# Substitutions in a nanobody against a bacterial carbonic anhydrase

Target, bacterial carbonic anhydrase: MEHLIEGYRVYREKRWPELRALHRSLAQRGQAPQTLVIACADSRVDPATIFNADPGELFVVRNVANLAPPFEEAPGFHGVSAAIEFAVTQLQVQTIVVMGHAQCGGVAAALDDHVRDPHSFLDAWIGLLDTAKERVIHLDGDRHSALEYESIRVTLENLATFPFIQKAMRERDLKLVGMHYGVADGSLELLDTETGDFNPVL

Starting nanobody, numbered sequentially rather than by an antibody scheme: EVQLVESGGGLVQPGGSLRLSCTASGMIFILSSMGWYRQAPGNQRELAATIYPGGSTKYADSVKGRFTISRDKNTVYLQMNSLKPEDTAVYYCHLKSNILTLGADEYWGQGTQVTVSS

Structure prediction before any mutation:
């Protein structure tokens, strides 16, 4: 706890004076981010850091393996789906980014042949990768990397099952973006609709 | 290099039917709208029909009830029934992607001629 409080004191001293006017404006007018980012909870892949974003620029959802489930008509406690709905219908973001990353622990878990525990939240969540796994499990070579990319494609497909996303795509040209971040080298790749492959940004 | 390959145009008598098809190369078809625009001589290109991600459709008023758009993965079809001379035009396949890239997000076919004459 003391380490976190000391980090806050440094932020308050060195960063807050530069950000004060922006925060006051955001507090008064509310947020208006143009982008929802769905990213991994992995400590190495913070979207605000990677995109050099200021407060108010990004609406961010983080979870294990940067996933979104398909649309379900019977709502339960769906934290990811609720955040997506808020971003699309209330904040009216123009873009949804799904950012996957290299060396993803959730991808590794999906490839592990352990017996799934029906009472495990993690095992149930990782089951969202089953479709992507089926597409890549028979490939020669690096299946871990192949599943990293395929999970992004499947998450984009799942987003397309939400009626309010379909409406936003139709009526206001909501765009979706697939991205893959290289943890070791800081690379960023972008999904290409012509090939279905990922291409470097730089 | 998304390419749109059209087929099914031709000459038909009034009251006849034609079925156009268009096949897109590339990936992620469920994240694209596909459809047909038409251009008669001397006129601007206008929407005839489109099918959006999720399956909803839109038709020009002039073709409602006579034309039906449908889609099977990367192929879009336009069933044109009860054709009129006013339907004579070049029909262009159109694809618009909801995936944002560094490249183009709209693509057009080369067009197929539909001629309705007695």

All structures and binding outcomes here are computed predictions, untested by experiment.

## 1. I28F/I99L

Binder I28 in CDR1 has no steady target contact, while I99 in CDR3 rests on target L176 and T193. Model output for I28F/I99L shows improved binding, and the variant becomes the incumbent.

F28 lies against target R153, L156, L191 and T193 and forms a backbone hydrogen bond with the last. L99 trades target L176 for L191. The aromatic ring probably covers a partly nonpolar surface that isoleucine left unused, although neither substitution is tested alone.

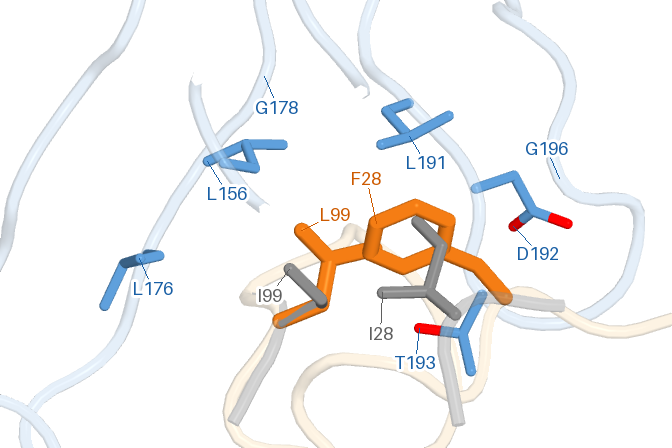
I28F/I99L near target L156, L176, L191 and T193, with old side chains gray, new ones orange and target residues blue. Only one of the repeated predictions is pictured each time, with dashes for its possible hydrogen bonds; some don't hold up in repeat predictions, and the text doesn't count them.

## 2. T101S/G103S/D105N

In CDR3, T101 touches target D192, G103 has no steady partner, and D105 forms a salt bridge with target K175. Introducing T101S/G103S/D105N gives no appreciable shift in predicted binding, so the incumbent stays.

S101 hydrogen-bonds to target T193 and S103 to target D192, but neutral N105 only grazes target K175. The lost salt bridge may cancel the new bonds.

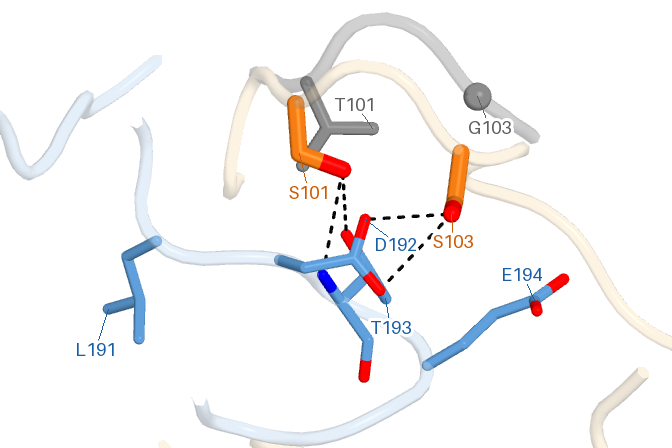
T101S/G103S beside target D192, T193 and E194.

## 3. Y52H/L99I/L102F

Y52 in CDR2 leans on target R170, L99 on target L191 and T193, and L102 on target L190. In simulations of the complex, the Y52H/L99I/L102F variant binds far less favorably than the incumbent and is dropped.

H52 keeps its partner, F102 adds target V201, and I99 returns from target L191 to L176. These modest changes do not explain so large a loss.

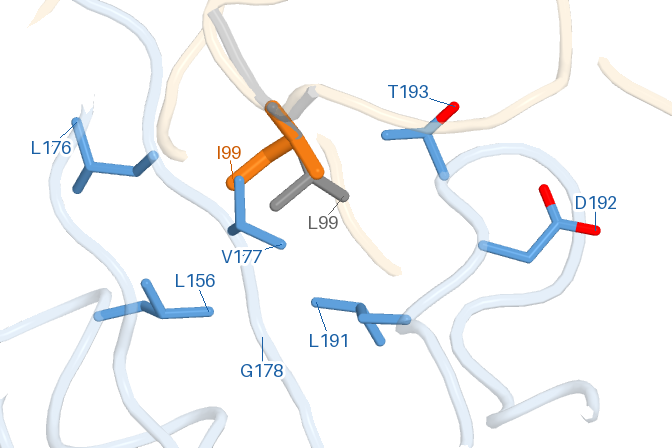
L99I among target L176, L191 and T193.

## 4. S56D/T101S/G103S

S56 in CDR2 hydrogen-bonds to target R170, T101 touches target D192, and G103 lacks a steady contact. For S56D/T101S/G103S, the model reports improved binding, and all three are carried forward.

D56 forms a salt bridge with target R170, and the serines repeat their hydrogen bonds from step 2. The difference from that step plausibly lies in adding the D56 charge pair, keeping that of D105, or both.

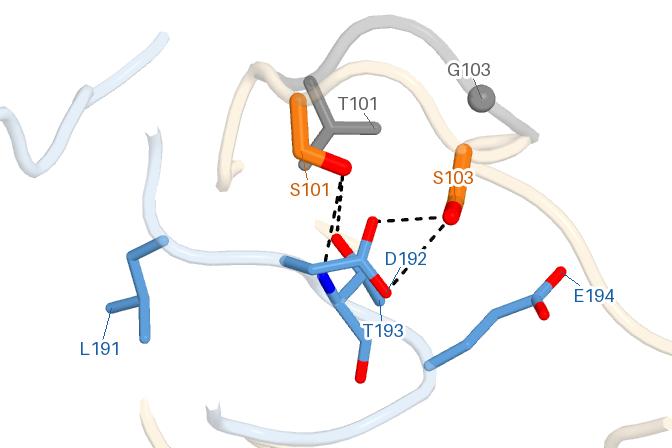
T101S/G103S alongside target L191 through E194.

## 5. Y52G/P53V/D56P

In CDR2, Y52 and D56 engage target R170, and P53 touches target M169. Introducing Y52G/P53V/D56P brings a decline in predicted binding, leaving the incumbent in place.

V53 still meets target M169, but G52 loses contact and P56 touches target R170 without pairing its charge. A looser hold on this arginine is the likely cost.

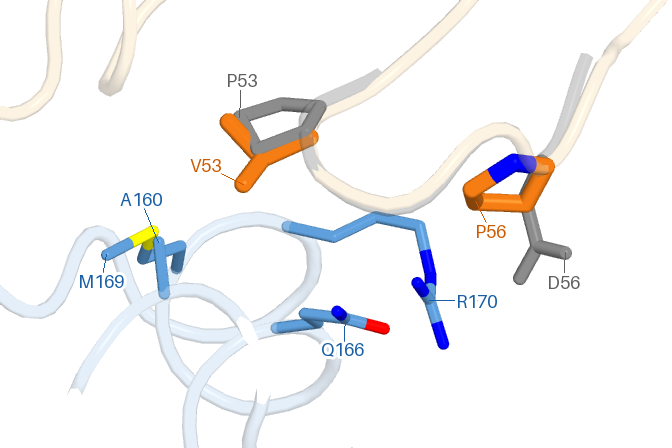
P53V/D56P near target M169 and R170.

## 6. Y52T/D105Y

Y52 lies against target R170, and D105 pairs with target K175. In simulation, the Y52T/D105Y variant binds far less favorably than the incumbent and is discarded.

The binder cannot be placed reliably, so its contacts are unknown. Removing a ring and a charge presumably weakens its hold on both basic residues.

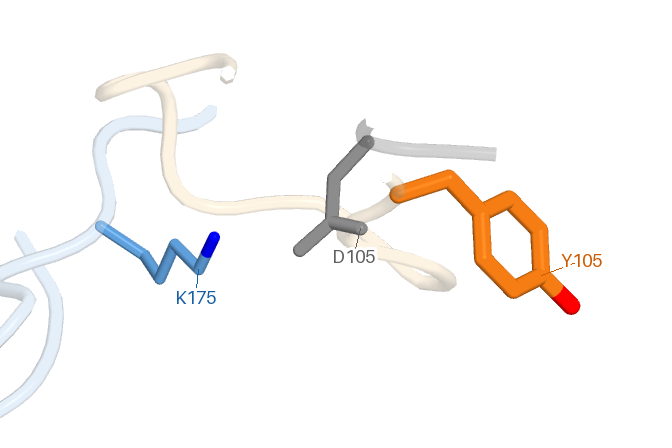
D105Y near target K175, with the variant laid onto the earlier design's pose.

## 7. F29L/P53V/L100I

F29 in CDR1 has no steady contact, and P53 touches target M169. L100 sits against target K175 and V177, with a backbone hydrogen bond to target L176. Model output for F29L/P53V/L100I indicates improved binding, making this the incumbent.

L29 brushes target T193, while V53 and I100 keep their predecessors' partners. Elsewhere, hydrogen bonds are both gained and lost. Beta-branched isoleucine may suit the strand-like backbone pairing, but the contacts identify no clear cause.

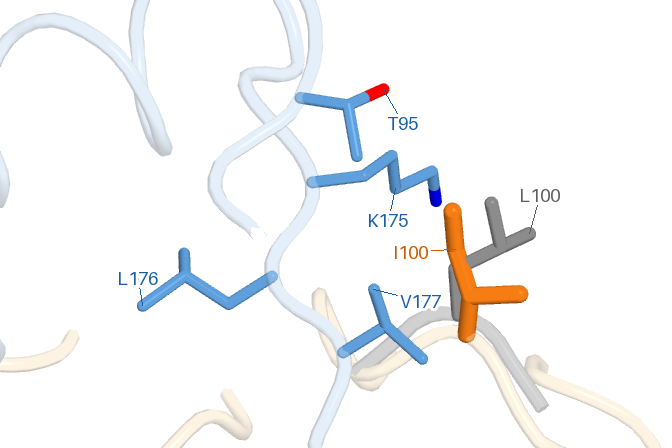
L100I against target K175, L176 and V177.

## 8. V53L/I100H/S101R

V53 touches target M169, I100 covers target K175 and V177, and S101 hydrogen-bonds to target T193. Introducing V53L/I100H/S101R produces a steep decline in predicted binding, and the incumbent stands.

L53 adds target A160 and Q166, and R101 forms a salt bridge with target D192, but the S101 hydrogen bond goes. H100 keeps the same neighbors, though its polar ring may suit target V177 poorly. Added contacts need not mean a better interface.

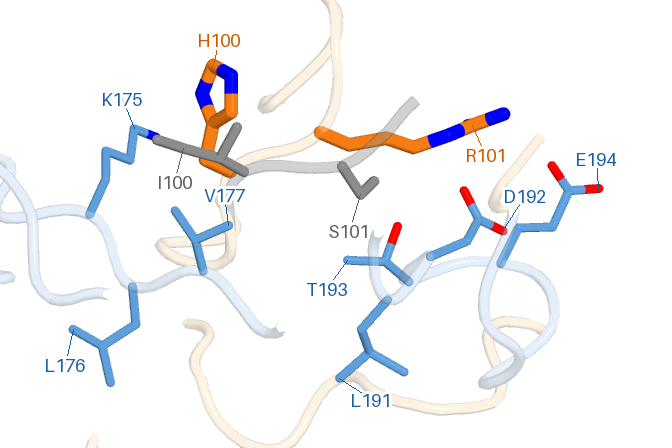
I100H/S101R near target K175, V177 and D192.

## 9. L29F/L31Y/G54Q

L31 in CDR1 rests on target M169 and L176, while L29 and G54 merely graze target T193 and Q166, respectively. The simulated L29F/L31Y/G54Q variant binds far less favorably than the incumbent and is not kept.

Y31 hydrogen-bonds to the backbone of target E157 and reaches target L156 and A160, but leaves target M169. F29 and Q54 make little contact. Because F28 loses target L156, the bulky tyrosine may be disturbing CDR1 packing.

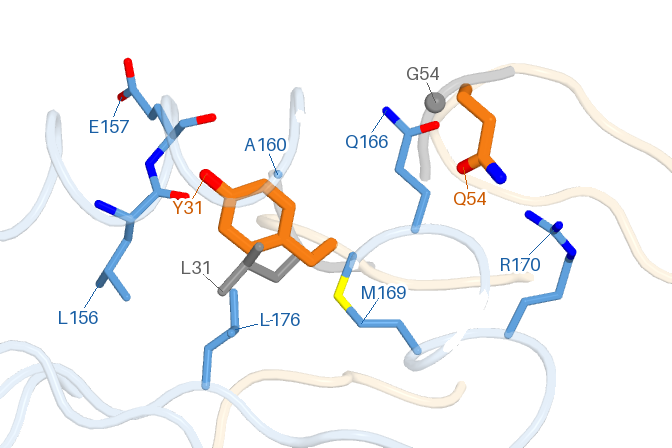
L31Y/G54Q among target L156, E157, Q166 and M169.

## 10. L31Y/L99R/L102I

L31 contacts target M169 and L176, L99 contacts target V177, L191 and T193, and L102 contacts target L190. For L31Y/L99R/L102I, the model reports severely impaired binding, so the incumbent remains.

No dependable pose emerges. A charged arginine in the largely nonpolar surroundings of position 99 is a plausible cause, and Y31 may contribute.

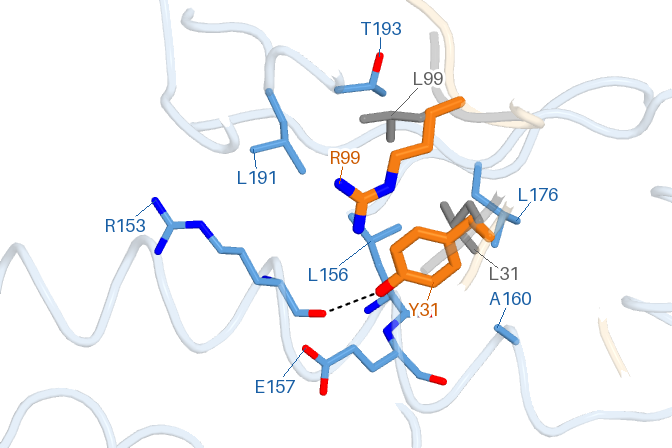
L31Y/L99R near target L156, L176 and L191.

## 11. F28L/L31I

F28 covers target R153, L156 and L191 and bonds to the backbone of target T193, while L31 touches target M169 and L176. Introducing F28L/L31I lowers predicted binding, and neither is retained.

L28 gives up those contacts for target T195 and G196, whereas I31 keeps its partners and adds target L156 and A160. This suggests that the ring at position 28 matters, in line with step 1.

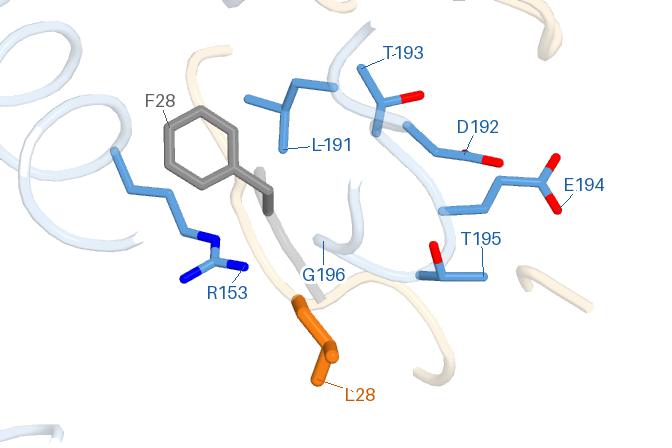
F28L near target R153, L191, T195 and G196.

## 12. Y52T/V53T/G54N

Y52 meets target R170, V53 meets target M169, and G54 skims target Q166. In the simulated complex, the Y52T/V53T/G54N variant binds far less favorably than the incumbent and is set aside.

N54 hydrogen-bonds to target Q166, but neither threonine holds a steady contact. The new bond apparently cannot replace CDR2 packing against this helix.

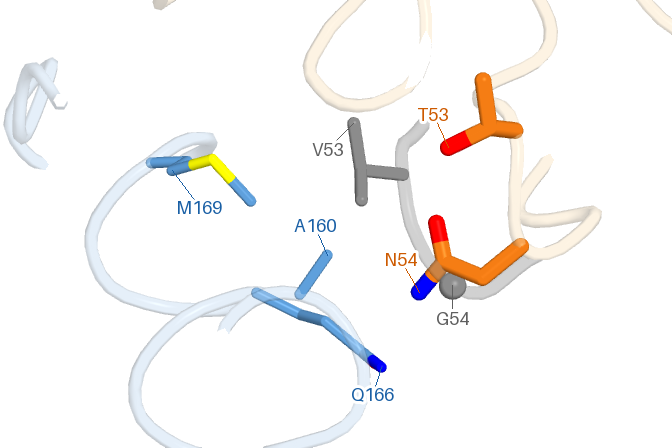
V53T/G54N beside target A160, Q166 and M169.

## 13. N98L/I100E/L102P

N98 in CDR3 hydrogen-bonds to the backbone of target M169 and L174. I100 rests on target K175 and V177, and L102 on target L190. Model output for N98L/I100E/L102P shows strongly impaired binding, and the incumbent is unchanged.

Backbone pairing with target L176 survives, but L98 cannot make the amide's hydrogen bonds, which probably contributes. E100 gains no salt bridge, and P102 may constrain the loop while still touching target L190.

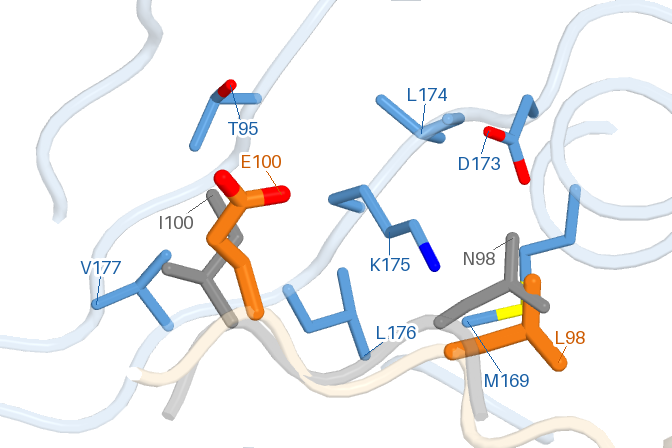
N98L/I100E near target M169, L174, K175 and V177.

## 14. I100L/S101R/S103A

I100 contacts target K175 and V177, while S101 and S103 hydrogen-bond to target T193 and D192, respectively. Introducing I100L/S101R/S103A causes a sharp fall in predicted binding, so the variant is dropped.

L100 keeps the same partners, and R101 bonds to target T193 and pairs with target D192, but A103 loses contact. As in step 8, the new salt bridge does not rescue the variant, suggesting that small polar residues fit here better.

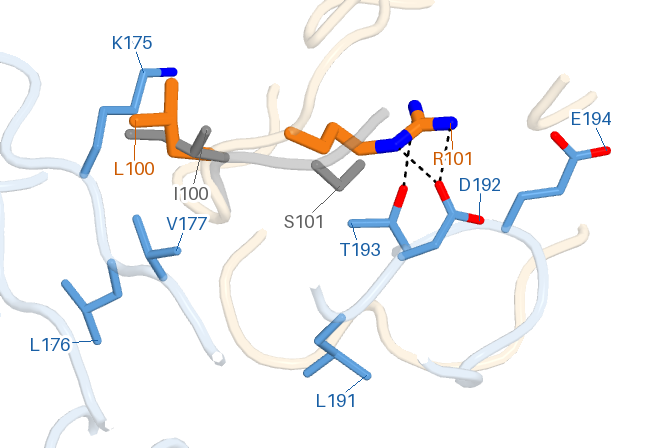
I100L/S101R beside target V177, D192 and T193.

## 15. L31F/Y52E/I100E

L31 touches target M169 and L176, Y52 touches target R170, and I100 touches target K175 and V177. In simulations, the L31F/Y52E/I100E variant binds much less favorably than the incumbent, which is retained.

Like Y31 earlier, F31 leaves target M169 and reaches target L156 as F28 loses it. Neither glutamate forms a salt bridge with its basic neighbor, and E100 loses target V177. Positions 52 and 100 seem to depend more on packing than on charge.

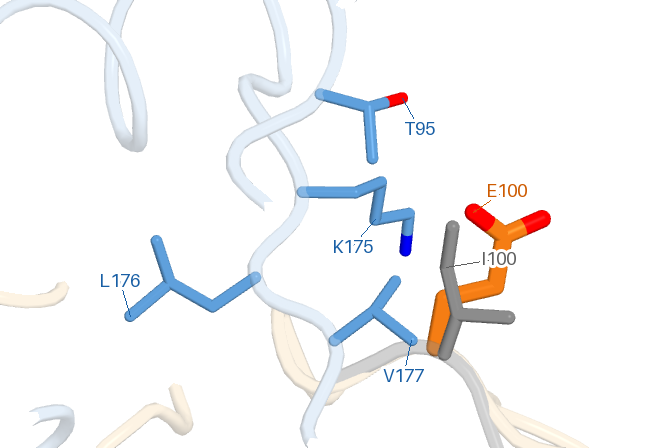
I100E near target T95, K175 and V177.

## 16. D56F/N98F

D56 pairs with target R170, and N98 bonds to the backbone of target M169 and L174. The model returns greatly impaired binding for D56F/N98F, and the incumbent stays.

The pose is too uncertain to assign contacts. Phenylalanine can supply neither polar interaction and may be too large at position 98.

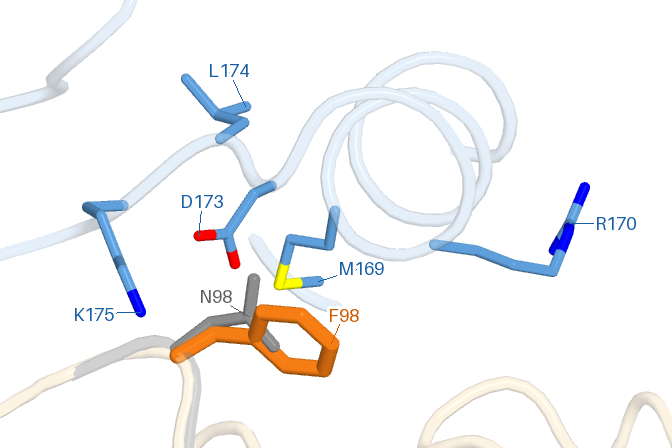
N98F near target M169, D173 and L174, with the variant laid onto the earlier design's pose.

## 17. Y52R/S97P/L99M

Y52 leans on target R170, S97 brushes target K175 and T193, and L99 contacts target V177, L191 and T193. Introducing Y52R/S97P/L99M yields a large decline in predicted binding, and none is adopted.

No reliable complex is obtained. R52 could repel target R170, and P97 could distort CDR3 beside its backbone pairing, but the effects cannot be separated.

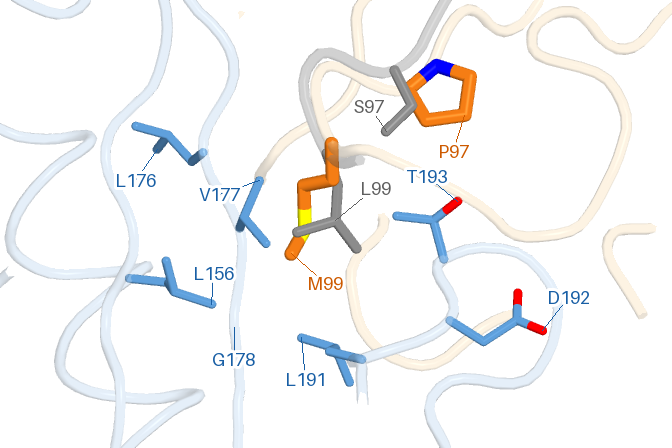
S97P/L99M among target L176, V177, L191 and T193.

## The best design and what the target favors

The best design is that of step 7. It carries I28F/F29L/P53V/S56D/I99L/L100I/T101S/G103S and is predicted to bind far better than the start, with a confidently modelled interface.

Final sequence: EVQLVESGGGLVQPGGSLRLSCTASGMFLILSSMGWYRQAPGNQRELAATIYVGGDTKYADSVKGRFTISRDKNTVYLQMNSLKPEDTAVYYCHLKSNLISLSADEYWGQGTQVTVSS

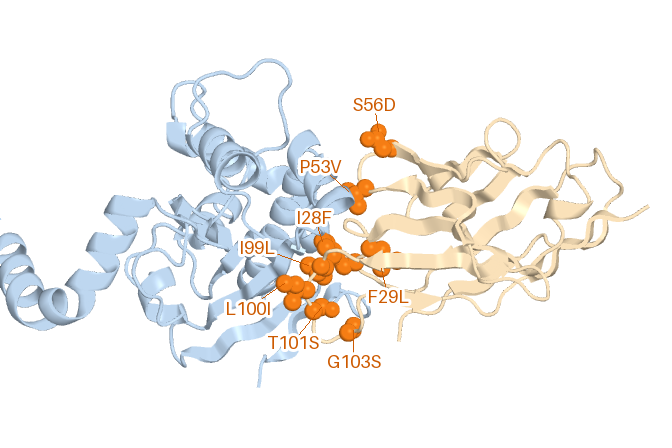
The final complex, with the target pale blue, the binder pale orange and side chains that differ from the start as orange spheres.

The predictions favor a nonpolar core: an aromatic ring at binder position 28 against target R153, L156 and L191, leucines at 31, 99 and 102, and compact aliphatic residues at 53 and 100. Binder positions 98 and 100 pair with the backbone of target L176, and asparagine at 98 adds side-chain hydrogen bonds.

Around this core, they favor tyrosine at 52 and aspartate at 56 against target R170, aspartate at 105 facing target K175, and serines at 101 and 103 beside target T193 and D192.

They disfavor variants with rings at 31, charges at 99 to 101, nonpolar residues at 98, or replacements for F28 or Y52. Because the substitutions come in groups, each single-position preference remains an inference.